The target is UPF0235 protein E6J87_04550, from Bacteria.

Target sequence: MPPARCCPSSRASRRARSVGSGVRESAPVKLPIKAIPASSRNGVAGWLGDTLKVRVTAPAERGKANAAVEAVVAEALGVAAQCVRVVTGTTSPRKVVEITGLSEAEVYHRLRMP

Starting nanobody, numbered sequentially along its chain: QVQLQESGGGLVQAGGSLRLSCAASEHDDDILSYGWFRQAPGKEREFVAAIRWFDDRTYYADSVKGRFTISRDNAKRTQYLQMSSLKPEDTAVYYCAASESIRYPGDPSRYKYWGQGTQVTVSS

Predicted starting complex, target first:
């Protein structure tokens, strides 16, 4: 089924799957996030301008919010958890996630950006 | 509240170069992009260049592509506009601006904070 493509975010998997020059892997998409920690549930909470708000039940401390943000965003996008990584703001509610396996347009579409 | 301060404007001969700087008074986590606009007498404010603060993607007006380069230094909370091959039609007041948006970098209504402007005059 072509539309359910697995994200090739693992470095070992990406190297093993590279077959030559002219590889057509999409560039990773960077998405600004505002995490809302210690919420009653995990979930996408809408947009603040062009920043995606994400509720997480995890507390802000000890990096637990990062894993929860990655999971919420991956679920909302319909991609494997390894396709979404927090790359900036690991100790801040203001984070940037990097998304592999989707174009920027597809990311915004799936997250219902207005 | 963020305040933006431009510097580096002045008088330069055609074909010359000039580097503008824009320093922010404090960090604002809601700001996603910075830009430069310019306004010549009797004309509307015109988009020049923009940079996304978190991934360094850049945008340029067609009139400046290949001649101007926008860049940033996060440690100094400063963005720069390097202008090369200047022409008399580049003469304008240049404004730096900051936005909470990453879409429509050429739309001045998307920019929340504005500097006071710095004059650039290119003599023939």
């Amino acid at each position: 089924m072509p539309p359910a493509r697995c994200c090739p975010s693992s470095r070992a998997s990406r190297r093993a799957r590279s077959v030559g020059s002219g590889v057509r892997e999409s560039a990773p998409v960077k998405l600004p996030i505002k995490a809302i920690p210690a919420s009653s549930r995990n979930g996408v909470a809408g947009w603040l301008g062009d920043t995606l708000k994400v509720r997480v039940t995890a507390p802000a401390e000890r990096g637990k919010a990062n894993a929860a943000v990655e999971a919420v965003v991956a679920e909302a996008l319909g991609v494997a958890a390894q396709c979404v990584r927090v790359v900036t703001g690991t100790t801040s509610p203001r984070k940037v996630v990097e998304i592999t396996g989707l174009s920027e347009a597809e990311v915004y579409h799936r997250l219902r950006m207005p | 509240q963020v305040q933006l301060q431009e510097s580096g404007g002045g008088l330069v001969q055609a074909g010359g170069s000039l580097r503008l700087s824009c320093a922010a008074s404090e960090h604002d986590d809601d700001i996603l992009s910075y830009g430069w606009f310019r306004q010549a007498p009797g004309k509307e404010r015109e988009f020049v260049a923009a940079i996304r603060w978190f991934d360094d993607r850049t945008y340029y007006a067609d009139s400046v592509k290949g001649r101007f380069t926008i860049s940033r230094d996060n440690a100094k909370r400063t963005q720069y506009l390097q202008m090369s091959s200047l022409k008399p039609e580049d003469t304008a007041v240049y404004y730096c601006a900051a936005s909470e948006s990453i879409r429509y970098p050429g739309d001045p209504s998307r920019y929340k904070y504005w500097g006071q402007g710095t004059q650039v005059t290119v003599s023939s």

All structures and binding outcomes here are computed predictions, and none comes from an experiment.

The first design makes the mutation Phe54Val in the binder's CDR2 loop, and its predicted annotation is affinity-enhancing. Phenylalanine rests against target Lys30 and Pro32. Valine keeps both and adds target Val96, suggesting that a compact, branched side chain fits this patch better. Contacts also shift elsewhere: binder Asp30 trades its salt bridge with target Arg94 for one with Lys34, and binder Arg57 loses its bridge to target Glu104. This design becomes the template, the best so far and the base for further mutations.

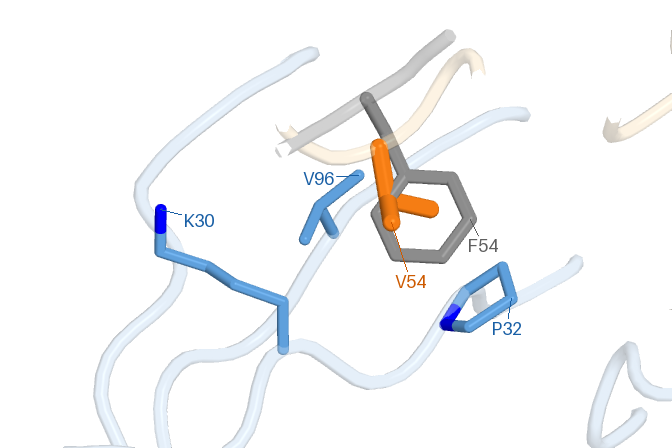
Phe54Val, with the old side chain in gray, the new one in orange, and target Lys30, Pro32 and Val96 in blue. Only one of the repeated predictions is pictured each time, with dashes for its possible hydrogen bonds; only those that persist from model to model count as bonds in the text.

Per the model, Ser101Lys in CDR3 probably impairs recognition of the target. Serine hydrogen-bonds to target Asp50, and lysine might seem a natural partner for that acid. However, the variant cannot be placed reliably on the target, so the cause is unclear. A nearby opposite charge does not guarantee a gain, and Ser101 stays.

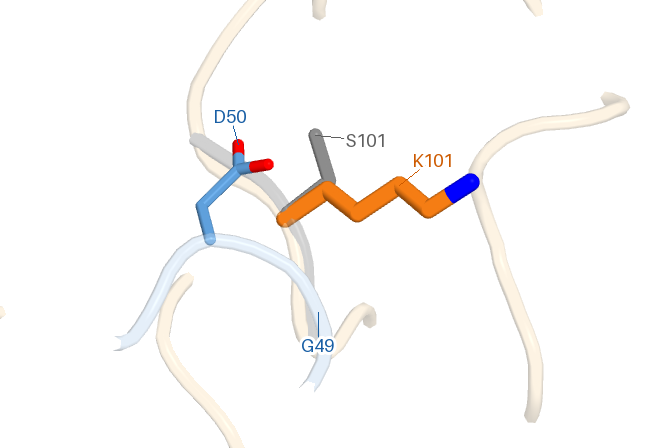
Ser101Lys beside target Gly49 and Asp50.

After Arg103Tyr in CDR3, the predicted affinity is much lower. In the template, arginine makes a backbone hydrogen bond and a salt bridge to target Asp50 while lying against target Tyr108 and Met113. The variant has no trustworthy binding geometry. A rigid, neutral ring may be a poor substitute for a flexible, charged chain here.

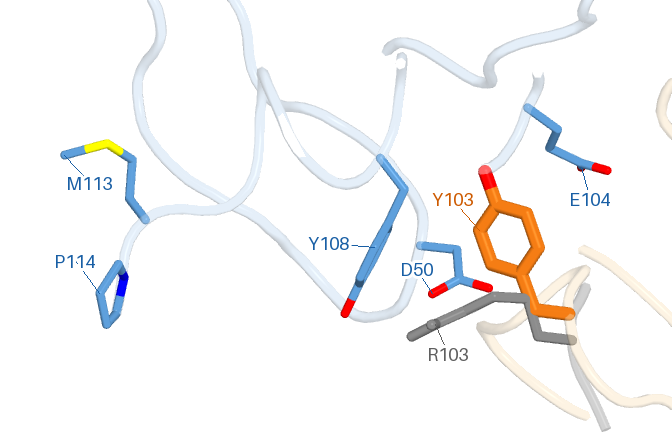
Arg103Tyr with target Asp50, Tyr108 and Met113.

For the Asp30Asn variant, in CDR1, the computed affinity holds steady. The salt bridge to target Lys34 becomes a hydrogen bond, and contact with target Leu48 persists. The negative charge at this binder position therefore seems dispensable, but with nothing gained, the template is unchanged.

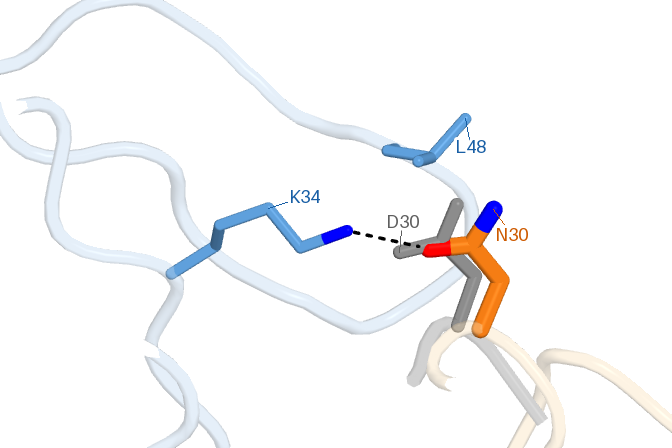
Asp30Asn next to target Lys34 and Leu48.

The binder with Ser101Leu+Arg103Gly is predicted to underperform the template by a wide margin. Both original residues engage target Asp50, and neither replacement has a side chain capable of polar bonding. The model finds no convincing arrangement for the complex, and the loss cannot be assigned to either mutation alone.

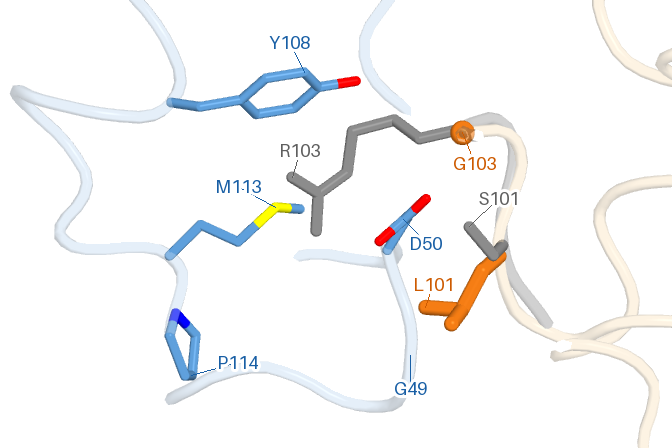
Ser101Leu+Arg103Gly laid onto the earlier design's pose, with target Gly49, Asp50, Tyr108 and Met113.

Leu32Lys, applied to CDR1, is expected to yield a far looser binder. Leucine sits against target Pro32 and Asp50, whereas the position of the lysine is uncertain. Bringing a charge up against the nonpolar proline ring may cost more than the nearby acid can repay.

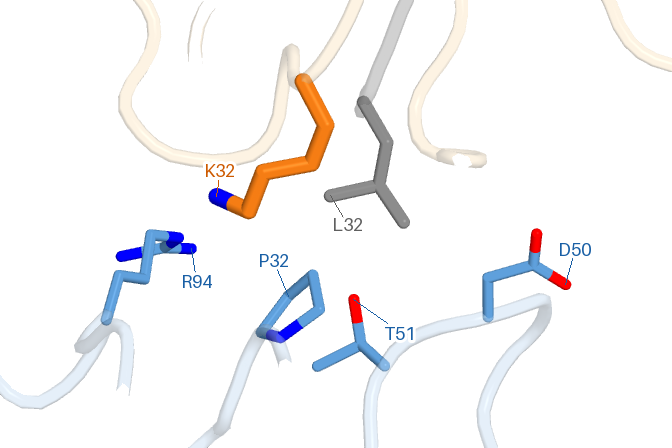
Leu32Lys among target Pro32, Asp50, Thr51 and Arg94.

The predicted annotation for Arg103Thr is strongly affinity-reducing. Threonine is short and neutral, so it cannot reproduce arginine's salt bridge to target Asp50 and may not reach target Met113. This is only an inference, since the variant's modelled complex is too uncertain to interpret.

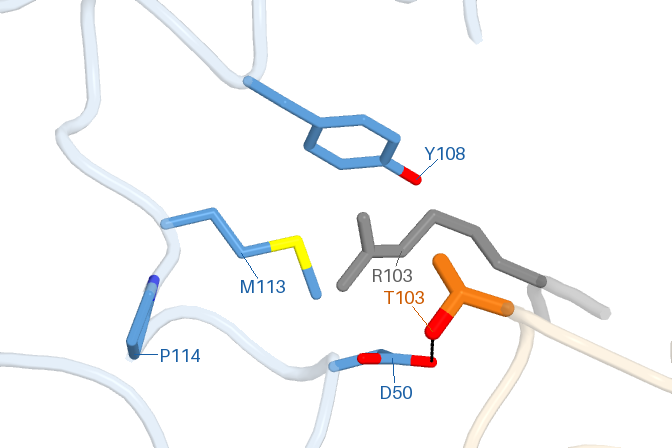
Arg103Thr near target Asp50, Tyr108, Met113 and Pro114.

According to the model, Leu32Met probably impairs recognition severely. Methionine preserves the hydrophobic character of the leucine that meets target Pro32 and Asp50, yet no dependable binding mode emerges. Hydrophobicity alone appears insufficient here, and the length or branching of the side chain may matter.

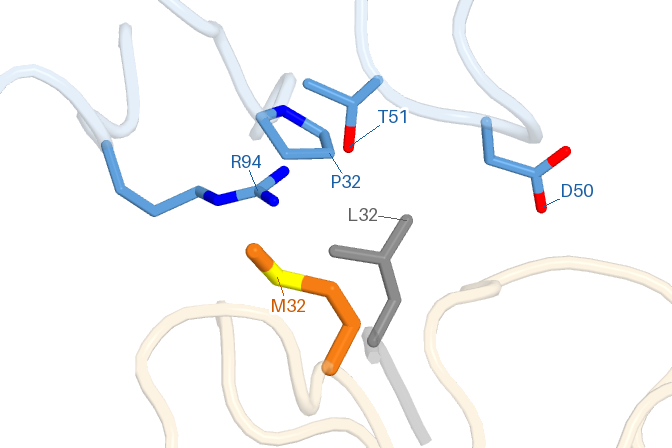
Leu32Met with target Pro32, Asp50, Thr51 and Arg94.

After His27Gln+Arg103Ile, the computed affinity is far lower. His27 in CDR1 only grazes target Arg94, while binder Arg103 engages target Asp50, Tyr108 and Met113. The new contacts cannot be established. Earlier results make the loss of arginine the likelier cause, although this design does not separate the two mutations.

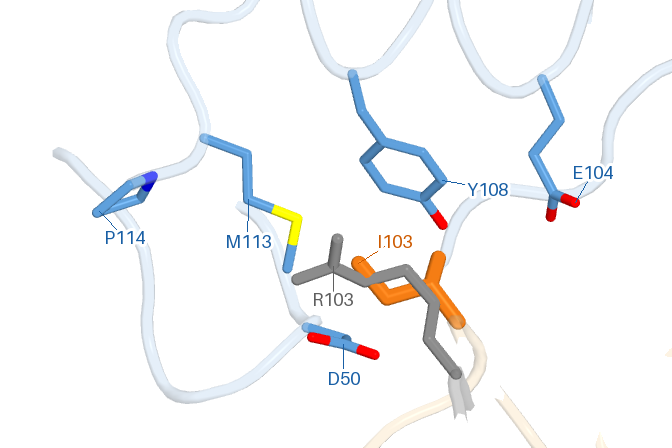
The Arg103Ile mutation beside target Asp50, Tyr108 and Met113.

For the Leu32Gly variant, the predicted affinity declines sharply. Glycine removes the side chain that lies against target Pro32 and Asp50, and it gives the backbone more freedom. Either effect could unsettle CDR1, but the model offers no reliable complex to distinguish them. The template still carries only Phe54Val.

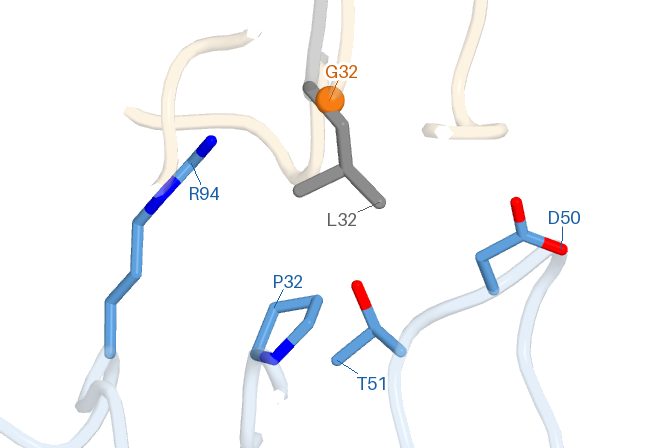
Leu32Gly facing target Pro32, Asp50, Thr51 and Arg94.

The binder with Ser101Tyr is predicted to outbind the template by a large margin. Serine's hydrogen bond to target Asp50 gives way to tyrosine packing against Gly49 and Asp50 in the same target loop, and binder Glu100 gains contact with target Leu48. Glycine leaves its backbone accessible, which plausibly offers a good surface for a flat aromatic ring. Ser101Tyr joins the template.

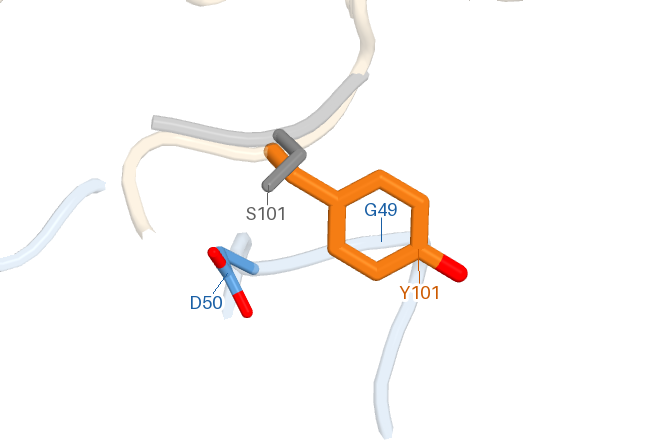
Ser101Tyr alongside target Gly49 and Asp50.

Arg52Val, applied to CDR2, yields a binder modelled as equivalent to the template. Arginine's salt bridge to target Glu104, on a helix, disappears, and valine makes no lasting contact with the target. Binder Arg57 takes up a bridge to the same glutamate, which may compensate. The mutation is not carried forward.

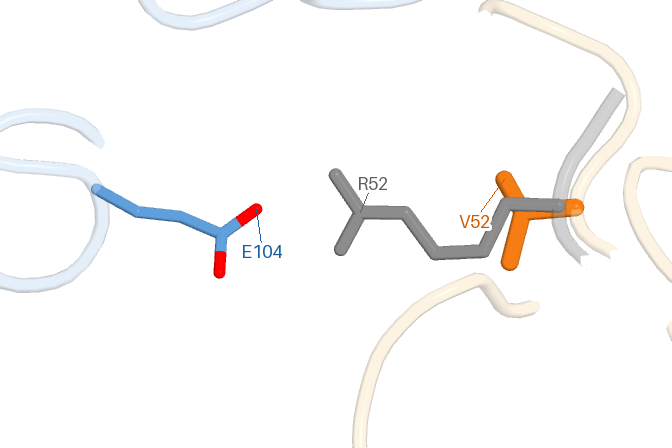
Arg52Val with target Glu104.

The pair Glu100Leu+Arg103Lys in CDR3 is predicted to be affinity-reducing. Leucine retains glutamate's contact with target Leu48 and its main-chain hydrogen bond to target Asp50. Lysine keeps the backbone bond to Asp50, the contact with target Tyr108 and the proximity to positively charged target Arg112, but it lacks the salt bridge to Asp50. That loss may contribute, though neither mutation is tested alone.

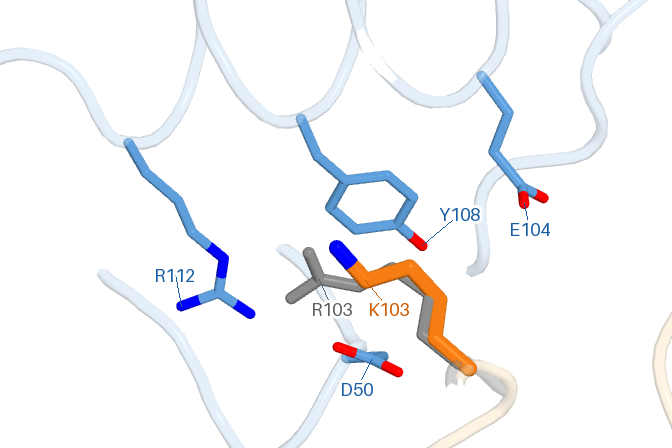
The Arg103Lys mutation among target Asp50, Glu104, Tyr108 and Arg112.

Per the model, Ile31Ser in CDR1 probably weakens recognition greatly. Isoleucine engages target Arg94 through a backbone hydrogen bond, which serine could also make in principle, yet the variant has no well-defined placement. The contacts do not explain this result. Perhaps the isoleucine side chain supports the shape of its loop.

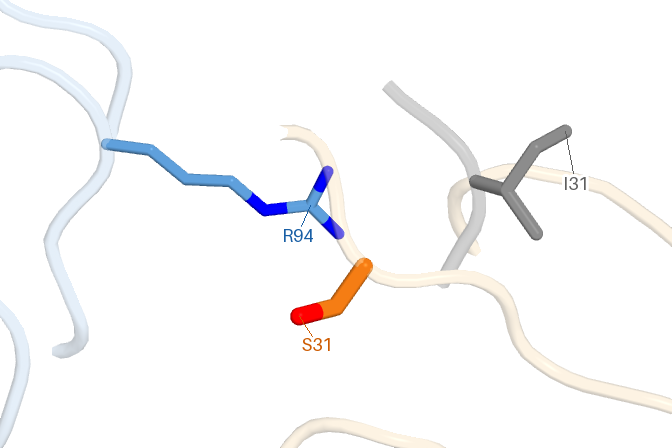
Ile31Ser laid onto the earlier design's pose, beside target Arg94.

After Asp55Arg in CDR2, the expected affinity is much lower. Aspartate only brushes target Lys30, whereas arginine presses against it and brings positive charges together. Repulsion is the likely explanation, and it illustrates how a position with little direct contact can still be sensitive to charge.

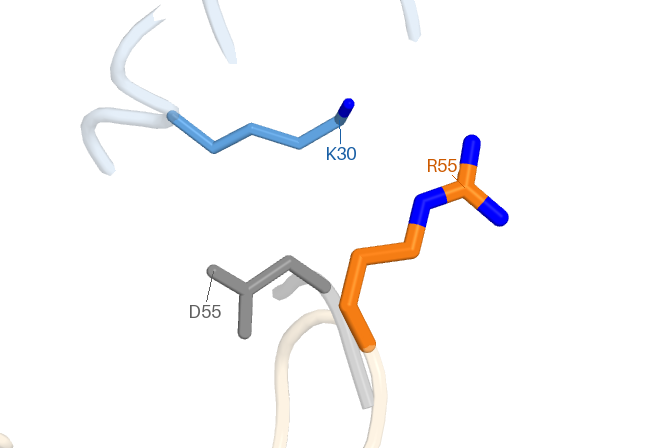
Asp55Arg next to target Lys30.

For the Asp30Phe+Leu32Asn variant, the predicted affinity improves. Phenylalanine gives up the salt bridge to target Lys34 and instead lies against Lys34, Leu48 and Thr51. Asparagine preserves leucine's contact with target Pro32, loses the one with Asp50, and adds hydrogen bonds to target Thr51 and Arg94. It resembles leucine in length and branching, which may let it fit where lysine, methionine and glycine fare poorly.

Elsewhere, binder Asp29 picks up a salt bridge to target Lys34, and binder Trp53 and Ile102 gain contact with target Pro32. Neither mutation can be credited separately, and both enter the template.

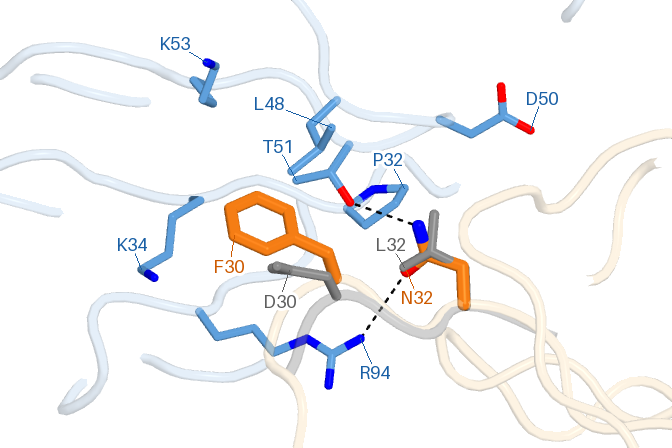
Asp30Phe+Leu32Asn with target Pro32, Lys34, Leu48, Thr51 and Arg94.

The binder with Trp53Ser+Ile102Leu is computed to underperform the template. Tryptophan in CDR2 spans target Pro32, Arg94 and Val96, while serine offers only a hydrogen bond to Arg94. In CDR3, leucine reproduces isoleucine's contacts with target Pro32 and Asp50. Losing the broad indole surface is the more evident explanation, but the paired change leaves that unproven.

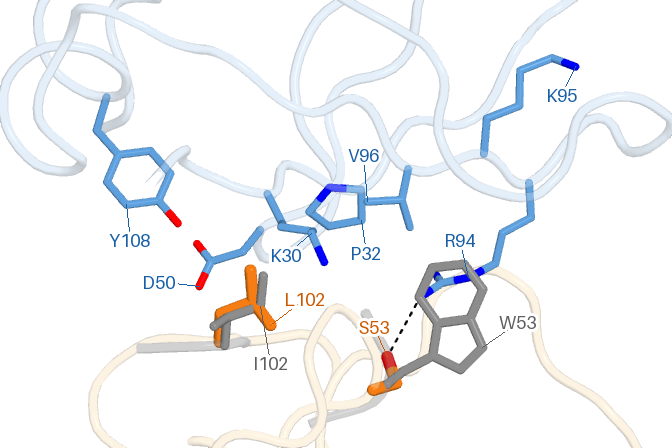
Trp53Ser+Ile102Leu near target Pro32, Asp50, Arg94 and Val96.

Arg103Thr, applied this time to the current template, is predicted to yield a looser binder. Threonine keeps arginine's backbone hydrogen bond to target Asp50 and its contact with target Tyr108, and even adds a hydrogen bond to Asp50. However, binder Ile102 loses contact with target Pro32. Arginine has no salt bridge in this template, so its advantage may lie partly in how it positions CDR3. Arg103 is retained.

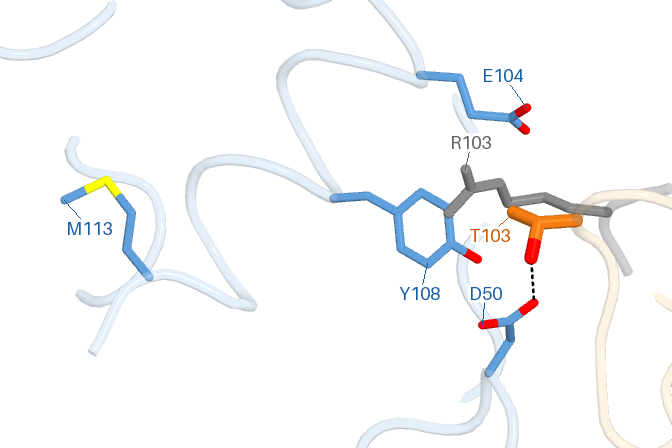
Arg103Thr with target Asp50, Glu104, Tyr108 and Met113.

The computed annotation for Val54Glu is strongly affinity-reducing. Valine nestles against target Lys30, Pro32 and Val96, and the glutamate variant cannot be positioned with confidence. Although the lysine could offer a charge partner, burying a carboxylate against proline and valine is probably too costly.

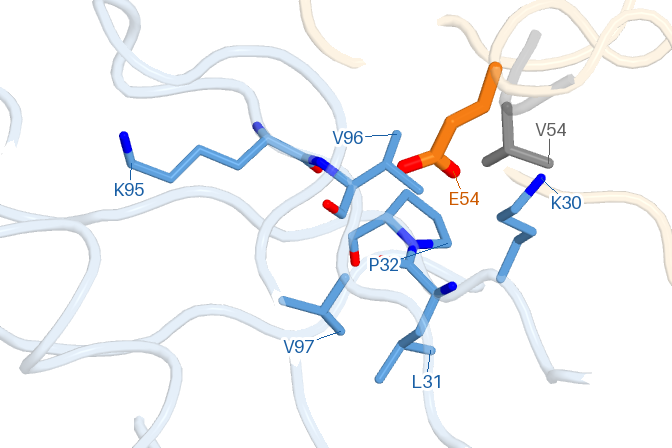
Val54Glu laid onto the earlier design's pose, with target Lys30, Pro32 and Val96.

The best design overall carries Asp30Phe+Leu32Asn+Phe54Val+Ser101Tyr. It is predicted to bind far better than the starting nanobody, and its interface is modelled with confidence.

Final sequence: QVQLQESGGGLVQAGGSLRLSCAASEHDDFINSYGWFRQAPGKEREFVAAIRWVDDRTYYADSVKGRFTISRDNAKRTQYLQMSSLKPEDTAVYYCAASEYIRYPGDPSRYKYWGQGTQVTVSS

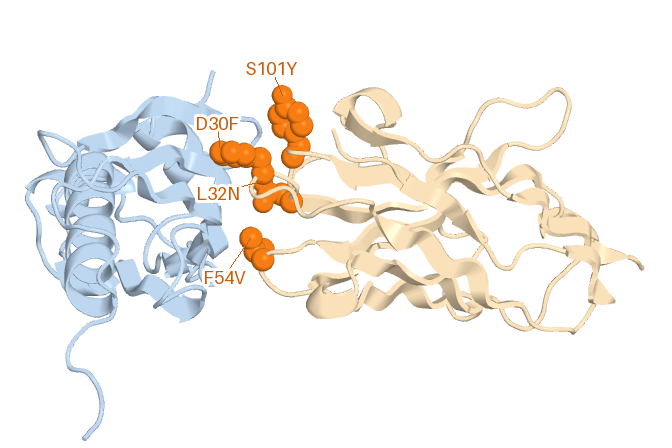
The whole final complex, with the target in pale blue, the binder in pale orange, and the side chains that differ from the start as orange spheres.

The predictions favor a binder that covers the target's strand surface around Pro32, Arg94 and Val96 while holding its Gly49 and Asp50 loop. In CDR3, Glu100, Ile102 and Arg103 make backbone hydrogen bonds to target Asp50. Binder position 101 favors tyrosine lying against that loop, and position 103 favors arginine, which reaches target Tyr108. Every design that replaces this arginine fares worse.

In CDR2, the model prefers a compact nonpolar valine at position 54 and appears to favor the broad ring of Trp53. In CDR1, Asp28, Asp29 and Ile31 make backbone hydrogen bonds to target Arg94, and Asp29 also pairs with target Lys34. The favored combination there is an aromatic residue at position 30 with a short, hydrogen-bonding amide at position 32, while isoleucine stays at 31.

The binder's original charges at positions 30 and 52 appear dispensable. The predictions argue against glutamate at 54, arginine at 55 beside target Lys30, lysine at 101, serine at 31, and lysine, methionine or glycine at 32. Across this surface, they favor close shape matching and well-placed hydrogen bonds over added charge.